Fitting an antibody to an NFACT RNA-binding domain

How can an antibody grip a surface made mostly of loops, where acidic and basic side chains lie among exposed backbone and greasy patches? That is the problem at this site on an NFACT RNA binding domain-containing protein from Bacillales. All structures and outcomes here come from computer prediction, and none has been confirmed by experiment.

The target sequence is: TVDDIDDIRDELAEQGFMKQRKQSKKKKQSKIQLQTYHSTDGDTILVGKNNKQNDYLTNKKARKNHLWFHTKDIPGSHVVILNESPSETTIKEAAMLAGYFSKAGSSAQIPVDYTEIRHVHKPSGAKPGFVTYDSQKTLFA

The starting antibody variable domains are: VH: QVQLVESGGGVVQPGRSLRLSCAASGFTFKDFLMHWVRQAPGKGLEWVALISYEGSLKYYSDSVKGRFTISRDNSKNTLYLQLKSLRPDDTAVYYCVGGDSRGGSDGFDHWGQGTLVTVSS VL: DIQMTQSPSSLSASIGDRVTITCRASRHIGYRFNWYQHKPGRAPKLLIYEISSLEAGVPSRFSGSGSGTDFTFTISSLQPEDFATYYCQQDTILTSAFGGGTKVDIK

Backbone model:
Amino acid sequence: TVDDIDDIRDELAEQGFMKQRKQSKKKKQSKIQLQTYHSTDGDTILVGKNNKQNDYLTNKKARKNHLWFHTKDIPGSHVVILNESPSETTIKEAAMLAGYFSKAGSSAQIPVDYTEIRHVHKPSGAKPGFVTYDSQKTLFA
Amino acid sequence: QVQLVESGGGVVQPGRSLRLSCAASGFTFKDFLMHWVRQAPGKGLEWVALISYEGSLKYYSDSVKGRFTISRDNSKNTLYLQLKSLRPDDTAVYYCVGGDSRGGSDGFDHWGQGTLVTVSS
Amino acid sequence: DIQMTQSPSSLSASIGDRVTITCRASRHIGYRFNWYQHKPGRAPKLLIYEISSLEAGVPSRFSGSGSGTDFTFTISSLQPEDFATYYCQQDTILTSAFGGGTKVDIK
Repeated sequence: TVDDIDDIRDELAEQGFMKQRKQSKKKKQSKIQLQTYHSTDGDTILVGKNNKQNDYLTNKKARKNHLWFHTKDIPGSHVVILNESPSETTIKEAAMLAGYFSKAGSSAQIPVDYTEIRHVHKPSGAKPGFVTYDSQKTLFA
Repeated sequence: QVQLVESGGGVVQPGRSLRLSCAASGFTFKDFLMHWVRQAPGKGLEWVALISYEGSLKYYSDSVKGRFTISRDNSKNTLYLQLKSLRPDDTAVYYCVGGDSRGGSDGFDHWGQGTLVTVSS
Repeated sequence: DIQMTQSPSSLSASIGDRVTITCRASRHIGYRFNWYQHKPGRAPKLLIYEISSLEAGVPSRFSGSGSGTDFTFTISSLQPEDFATYYCQQDTILTSAFGGGTKVDIK
């Protein structure tokens, strides 16, 4: 189903971070809240679901050596693996998340680009979430 | 500075074909989803079709699916719409539209002035 | 696929009035929801994207809110240049759709 990706969710984010947000209105504006997933190999994967979250994830939260994922040919979420040396399994799962959270939705076999954050740039004056990038590899998810 | 200029509209008989073109300038054309939107006389806006940045994905409204084909040439900064098997209810102003840029959700922020297609006998 | 029900279809208002327009989607939609202004003889103009983000150069009297299936567009104090037709739009997965429009006339 479309929920297969949820199996890699970050337990901390589901139980503490997301639950805490629903229970307390006073925390609604303190931090930009990203969706957190755990890969099969235990790596943390972050997903931005709108322009503000994408901008924060890519330009503030992630470090230069983290891998960044985005669909090649259609708009969608920014996805970042926090492990600087992730397994191939984690890379494939991050690409699946990028495809799922794109305008193509659950369509199969869409190309997903990935590169290190150091190669992802927000041009001066660009709207939140807009970036250019290079040095990418492509994976079909 | 941003310009989208449509051409190819005109008066045609039902069942005939037309090809619309849209010349783009003032922005990085290849980084935008491109759309066609139309407005029939006295009616609201109707989304018609989209094409992805490199053209690998194309989607159509049900009203035109199977009859219209969207395409783009990024080397010429040009968007196209091939209209086949035209009907009187295809009569409308057709707008060339630039939508979401890479990595973002921008809305339809670039519009041409439109080209009129009239389908009548 | 996703139907947008925009209301009212028309309204009359005086300069200075607060104007509210609503849209209801036939199912939950995410953040890809926008509002446009369209004046006769001109191309439509984006006012608000991602539900509540104001496009550059658009006056702050325009605002948007909502989530899920229910969305609201507001002009806090109507100005002479605001007489136009307004459209909501969902642009979520695969295809897109506009609401039927709301014509705002001077009273």

Residues are numbered sequentially along each chain, without an antibody numbering scheme. Initially, the second heavy-chain binding loop surrounds target Asp73, the third lies near target Pro75 and Phe130, and the third light-chain loop holds target Lys103. Each candidate is made from the running best and compared with it.

What happens with heavy-chain L33W/G55V/D100V and light-chain T92E? The combination is expected to hurt. Heavy-chain Trp33 gains a hydrogen bond to the backbone of target Asp73 but gives up leucine's contact with Lys103, while light-chain Glu92 loses threonine's backbone bond to that lysine. The antibody shifts, and heavy-chain Tyr53 loses its backbone-to-backbone bond with Asp73. No single substitution can be blamed.

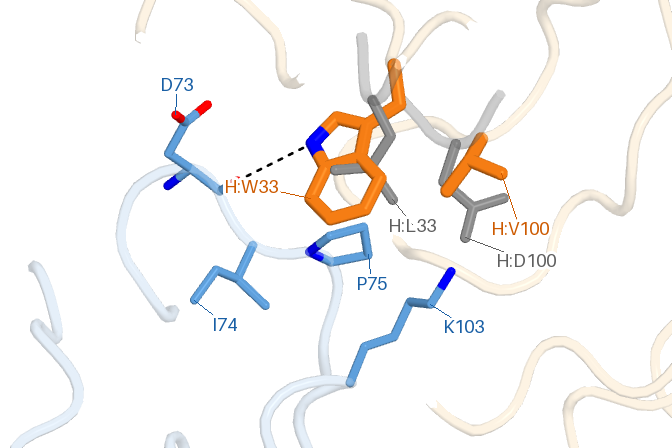
Heavy-chain L33W/D100V is shown near target Asp73, Ile74, Pro75 and Lys103, with old side chains gray, new ones orange and target residues blue. These views use one predicted model apiece and draw its polar contacts as dashes; some don't hold up in repeat predictions, and the text doesn't count them.

How about heavy-chain S52R/G103N with light-chain T92Q/L94I? By the model, this candidate is far less likely to bind, and it has no reliable placement. Heavy-chain Ser52 had hydrogen-bonded to target Asp73, and heavy-chain Gly103 to target His78. Larger residues may crowd these spots, although the light-chain changes beside target Lys103 could also contribute.

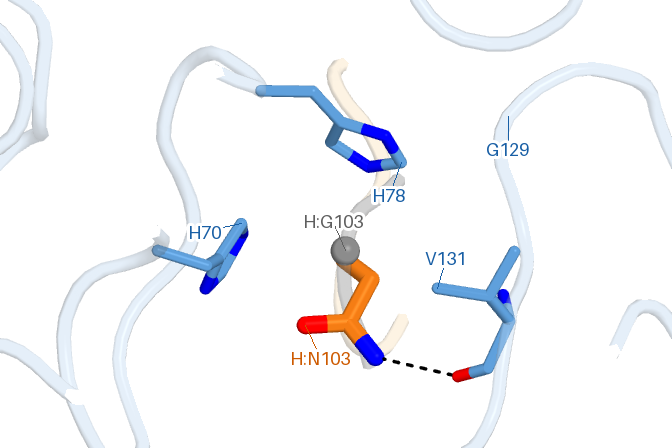
Heavy-chain G103N is shown with target His70, His78, Gly129 and Val131.

What does light-chain L94S do alone? It is expected to help, and this candidate becomes the running best. Serine gives up leucine's packing against target Ala104 but keeps the backbone bond to Lys103, which light-chain Thr95 now also engages. A small side chain may let the loop settle around the lysine, apparently outweighing a lost salt bridge between heavy-chain Asp109 and target Lys127.

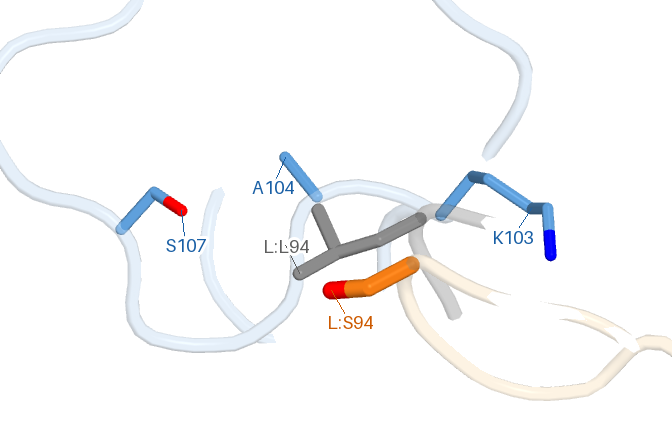
Light-chain L94S is shown with target Lys103, Ala104 and Ser107.

What follows from light-chain I29R? Predicted binding becomes much less likely. Isoleucine only grazed target Ile5, whereas arginine forms salt bridges with target Asp6, Asp7 and Asp10. However, the antibody moves, and light-chain Asp91, Ser94 and Thr95 lose their backbone bonds to target Lys103. The new charge pairs seem to come at the expense of a more valuable grip.

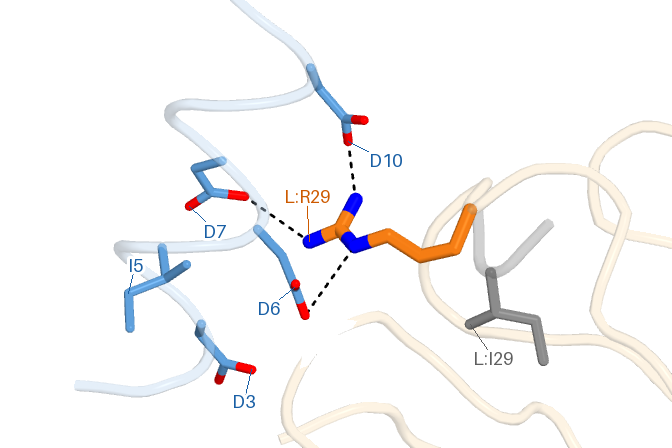
Light-chain I29R is shown with target Asp3, Ile5, Asp6, Asp7 and Asp10.

How does heavy-chain S52N/Y53H/G103S fare with light-chain S94D? The set is expected to hurt badly, and the model cannot place the antibody with confidence. It alters residues that bonded to target Asp73 and Lys103, along with a glycine lying near target His70 and His78. With no dependable structure, the cause remains open.

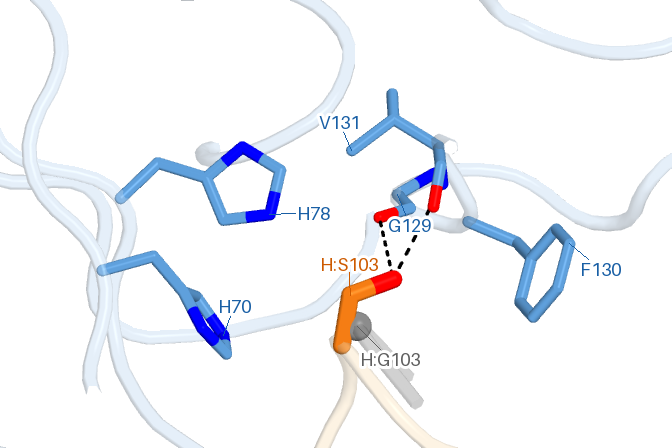
Heavy-chain G103S is shown with target His70, His78, Gly129, Phe130 and Val131.

What is the effect of light-chain D91R? The model makes this candidate less likely to bind. Aspartate formed a salt bridge and a backbone bond with target Lys103, but arginine finds no lasting partner. The antibody shifts, and light-chain Ser94 and Thr95 also release the lysine. Because this substitution stands alone, it suggests that the negative charge helps organize the loop around Lys103.

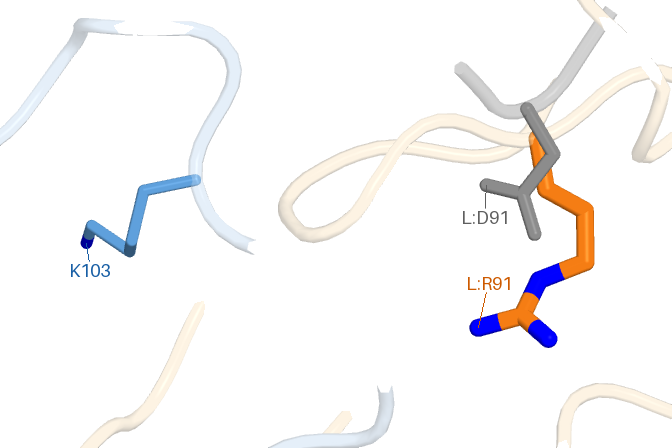
Light-chain D91R is shown with target Lys103.

And heavy-chain Y53V? It is expected to hurt a great deal. Tyrosine lay across target Asp73, Ile74 and Pro75, with backbone hydrogen bonds to Asp73. Valine retains only packing against Asp73, and the antibody changes position. A short, branched side chain probably cannot cover the surface that the aromatic ring did.

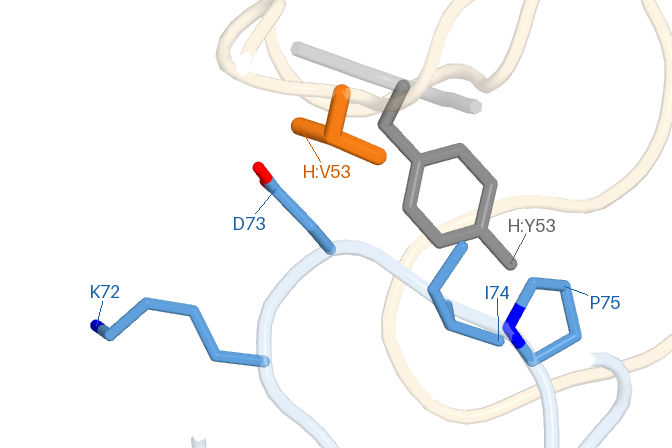
Heavy-chain Y53V is shown with target Lys72, Asp73, Ile74 and Pro75.

What comes of heavy-chain D31Y/L57F/R102P/S105F? This candidate is more likely to bind, by the model, and takes over as the running best. On the heavy chain, Tyr31 reaches target Phe130, where aspartate had no stable contact. Phe57 extends leucine's packing on target Ile74 to Asp73 and Ala104. Pro102 trades arginine's bond to the target Lys72 backbone for packing on Phe130 and a backbone bond with Val131. Phe105 keeps serine's bond to target Asn51 and also covers Pro75 and Gly76. Rings plausibly suit these nonpolar patches, but the antibody also shifts, and the credit belongs to the group.

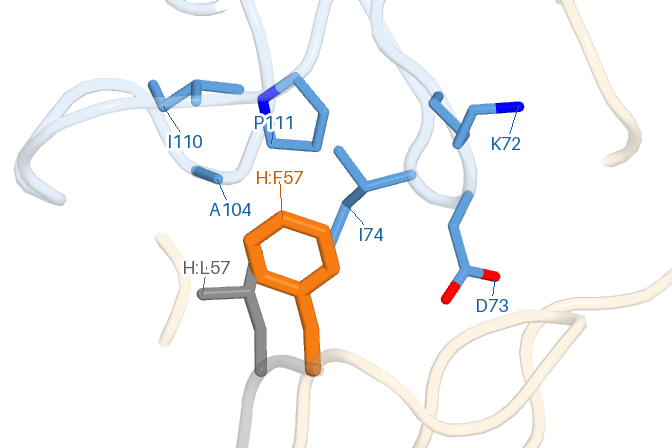
Heavy-chain L57F is shown with target Lys72, Asp73, Ile74, Ala104, Ile110 and Pro111.

What about heavy-chain F57D/G103I with light-chain R32H/E55L? Binding is predicted to be far less likely, and no trustworthy arrangement emerges. The set replaces a ring near target Asp73 with a like charge, enlarges the glycine by His78, and removes the partners of target Lys127 and the Phe101 backbone on the light chain. Any of these might matter.

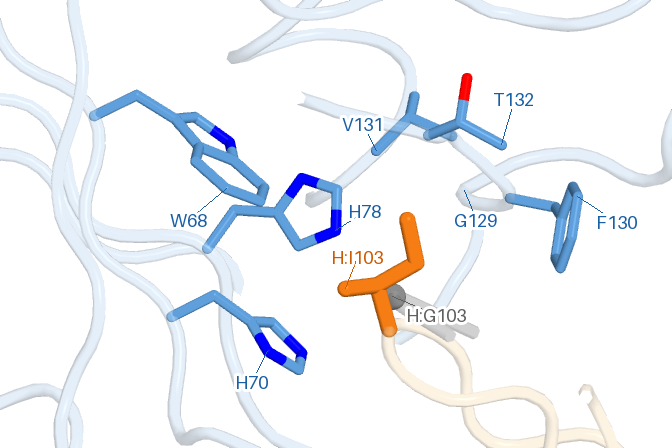
Heavy-chain G103I is shown with target Trp68, His70, His78, Gly129, Phe130, Val131 and Thr132.

What does heavy-chain S52D do by itself? It is expected to hurt severely, leaving the antibody's position uncertain. Serine hydrogen-bonded to both the side chain and the backbone of target Asp73. Aspartate cannot ordinarily donate a side-chain hydrogen bond, and it probably repels the target's acid as well.

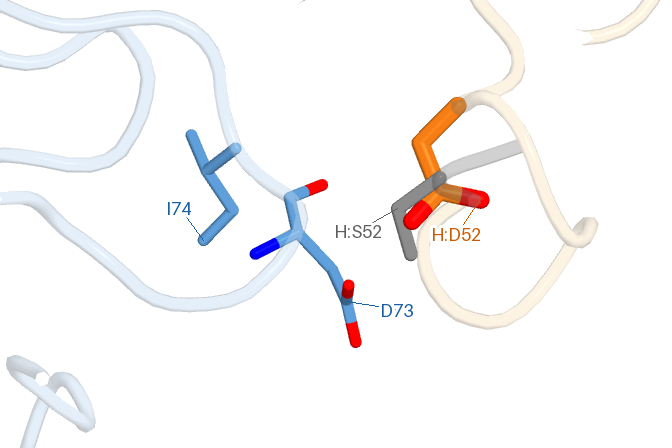
Heavy-chain S52D is shown with target Asp73 and Ile74.

Where does heavy-chain L33V/S56N/F57W/S101A lead? By the model, to a candidate much less likely to bind. Heavy-chain Val33 loses leucine's contact with target Lys103, yet Asn56 keeps serine's bonds to target Asp73, Ala101 stays against Phe130, and Trp57 reaches further, to Ser107 and Ile110. These contacts do not explain so large a decline.

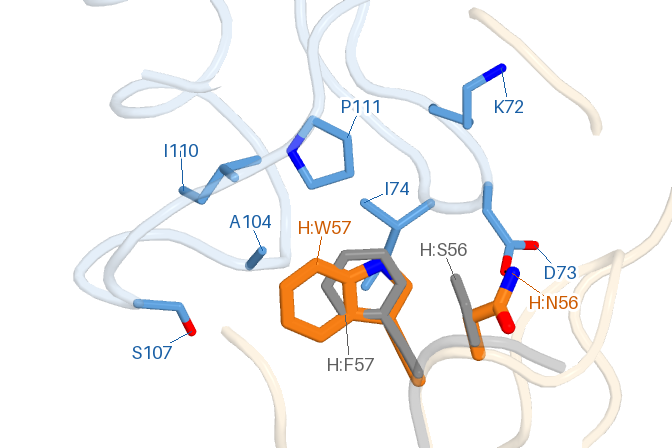
Heavy-chain F57W/S56N is shown with target Lys72, Asp73, Ile74, Ala104, Ser107, Ile110 and Pro111.

How does heavy-chain E54Q/G104S/D106S perform with light-chain I93G? The combination is expected to help and is carried forward as the running best. Heavy-chain Gln54 keeps glutamate's contacts with target Asp73 without the neighboring negative charge. Heavy-chain Ser104 bonds to the target Pro128 backbone and packs against Gly129 and Phe130, where glycine made only glancing contact. Heavy-chain Ser106 settles against target Lys127, and light-chain Gly93 preserves the backbone bond to Lys103. Reduced repulsion and a closer fit may both contribute.

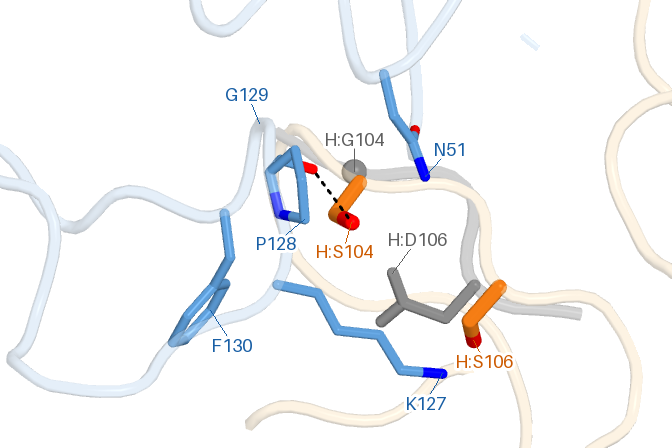
Heavy-chain G104S/D106S is shown with target Asn51, Lys127, Pro128, Gly129 and Phe130.

What results from heavy-chain S52G/Y53W/G55M/D109F? Predicted binding suffers. Heavy-chain Trp53 adds contacts with target His70 and Lys72, and Met55 gains a backbone bond to Asp73. But heavy-chain Gly52 lacks serine's bonds to Asp73, and Phe109 cannot form aspartate's salt bridge with target Lys127. The added contacts may not repay those polar losses.

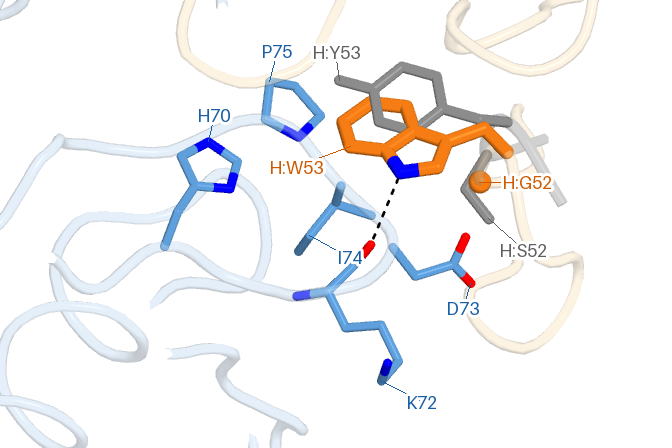
Heavy-chain Y53W/S52G is shown with target His70, Lys72, Asp73, Ile74 and Pro75.

How about heavy-chain S52P/P102R with light-chain D91S/S94P? This candidate is less likely to bind, by the model. Heavy-chain Pro52 loses the hydrogen bonds to target Asp73, and Arg102 leaves target Phe130 for Tyr133. Light-chain Ser91 offers target Lys103 a hydrogen bond in place of a salt bridge, while Pro94 loses the backbone bond to it. Several anchors appear to loosen together.

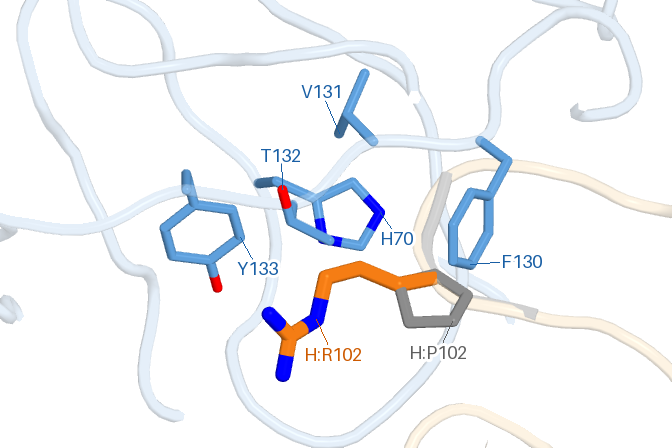
Heavy-chain P102R is shown with target His70, Phe130, Val131, Thr132 and Tyr133.

What happens with heavy-chain Y53W/G103R/F105M and light-chain G93L? These substitutions are expected to hurt. Heavy-chain Arg103 reaches target Val131 and Tyr133 but loses glycine's backbone bonds to His70 and His78. Heavy-chain Trp53 and Met105 both leave target Pro75, and Tyr31 and Pro102 leave Phe130. Light-chain Leu93 keeps its bond to target Lys103, so the trouble probably lies on the heavy-chain side.

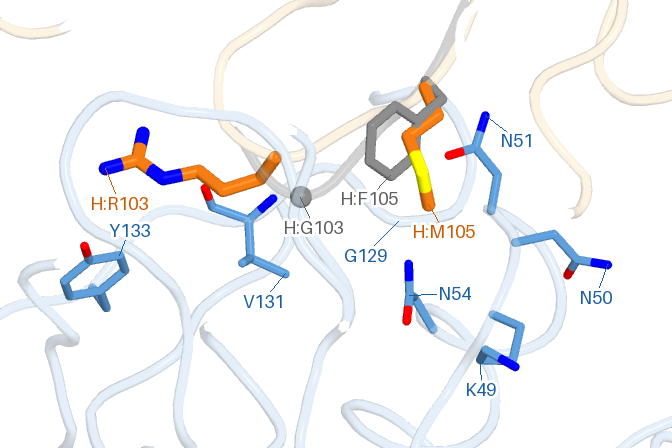
Heavy-chain G103R/F105M is shown with target Lys49, Asn50, Asn51, Asn54, Gly129, Val131 and Tyr133.

The best design overall carries heavy-chain D31Y/E54Q/L57F/R102P/G104S/S105F/D106S and light-chain I93G/L94S. The model places it confidently and makes it far more likely to bind than the starting antibody.

Its sequences are: VH: QVQLVESGGGVVQPGRSLRLSCAASGFTFKYFLMHWVRQAPGKGLEWVALISYQGSFKYYSDSVKGRFTISRDNSKNTLYLQLKSLRPDDTAVYYCVGGDSPGSFSGFDHWGQGTLVTVSS VL: DIQMTQSPSSLSASIGDRVTITCRASRHIGYRFNWYQHKPGRAPKLLIYEISSLEAGVPSRFSGSGSGTDFTFTISSLQPEDFATYYCQQDTGSTSAFGGGTKVDIK

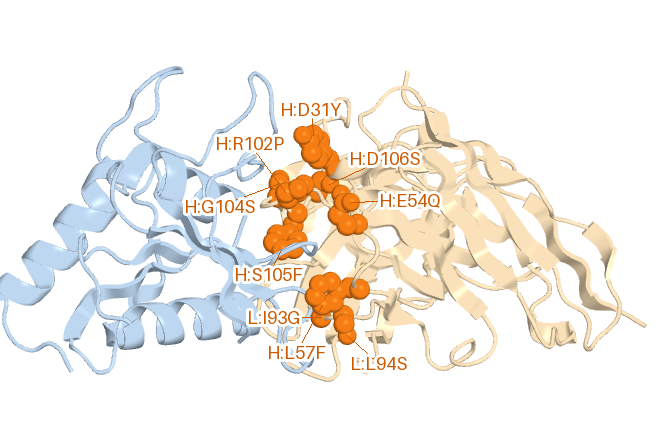
The whole final complex is shown with the target pale blue, the antibody pale orange and side chains that differ from the start as orange spheres.

What does this target want from a binder? Around target Asp73, the predictions favor a small hydrogen-bond donor at heavy-chain Ser52 and an aromatic ring at Tyr53. Around target Lys103, they favor acidic light-chain Asp91 and small Ser94, with the loop's backbone free to bond. Single substitutions support each of these choices.

With less certainty, because the changes came in groups, they favor rings at heavy-chain positions 31, 57, 102 and 105 to cover target Phe130, Ile74 and Pro75, neutral Gln54, and serines at heavy-chain 104 and 106. Every candidate that replaced heavy-chain Gly103 fared worse, though it was never changed alone. The best design also keeps heavy-chain Asp109 and light-chain Glu55 paired with target Lys127. The predictions argue against adding acid beside Asp73, placing a positive charge against Lys103, or gaining outlying salt bridges that pull the antibody off its central contacts.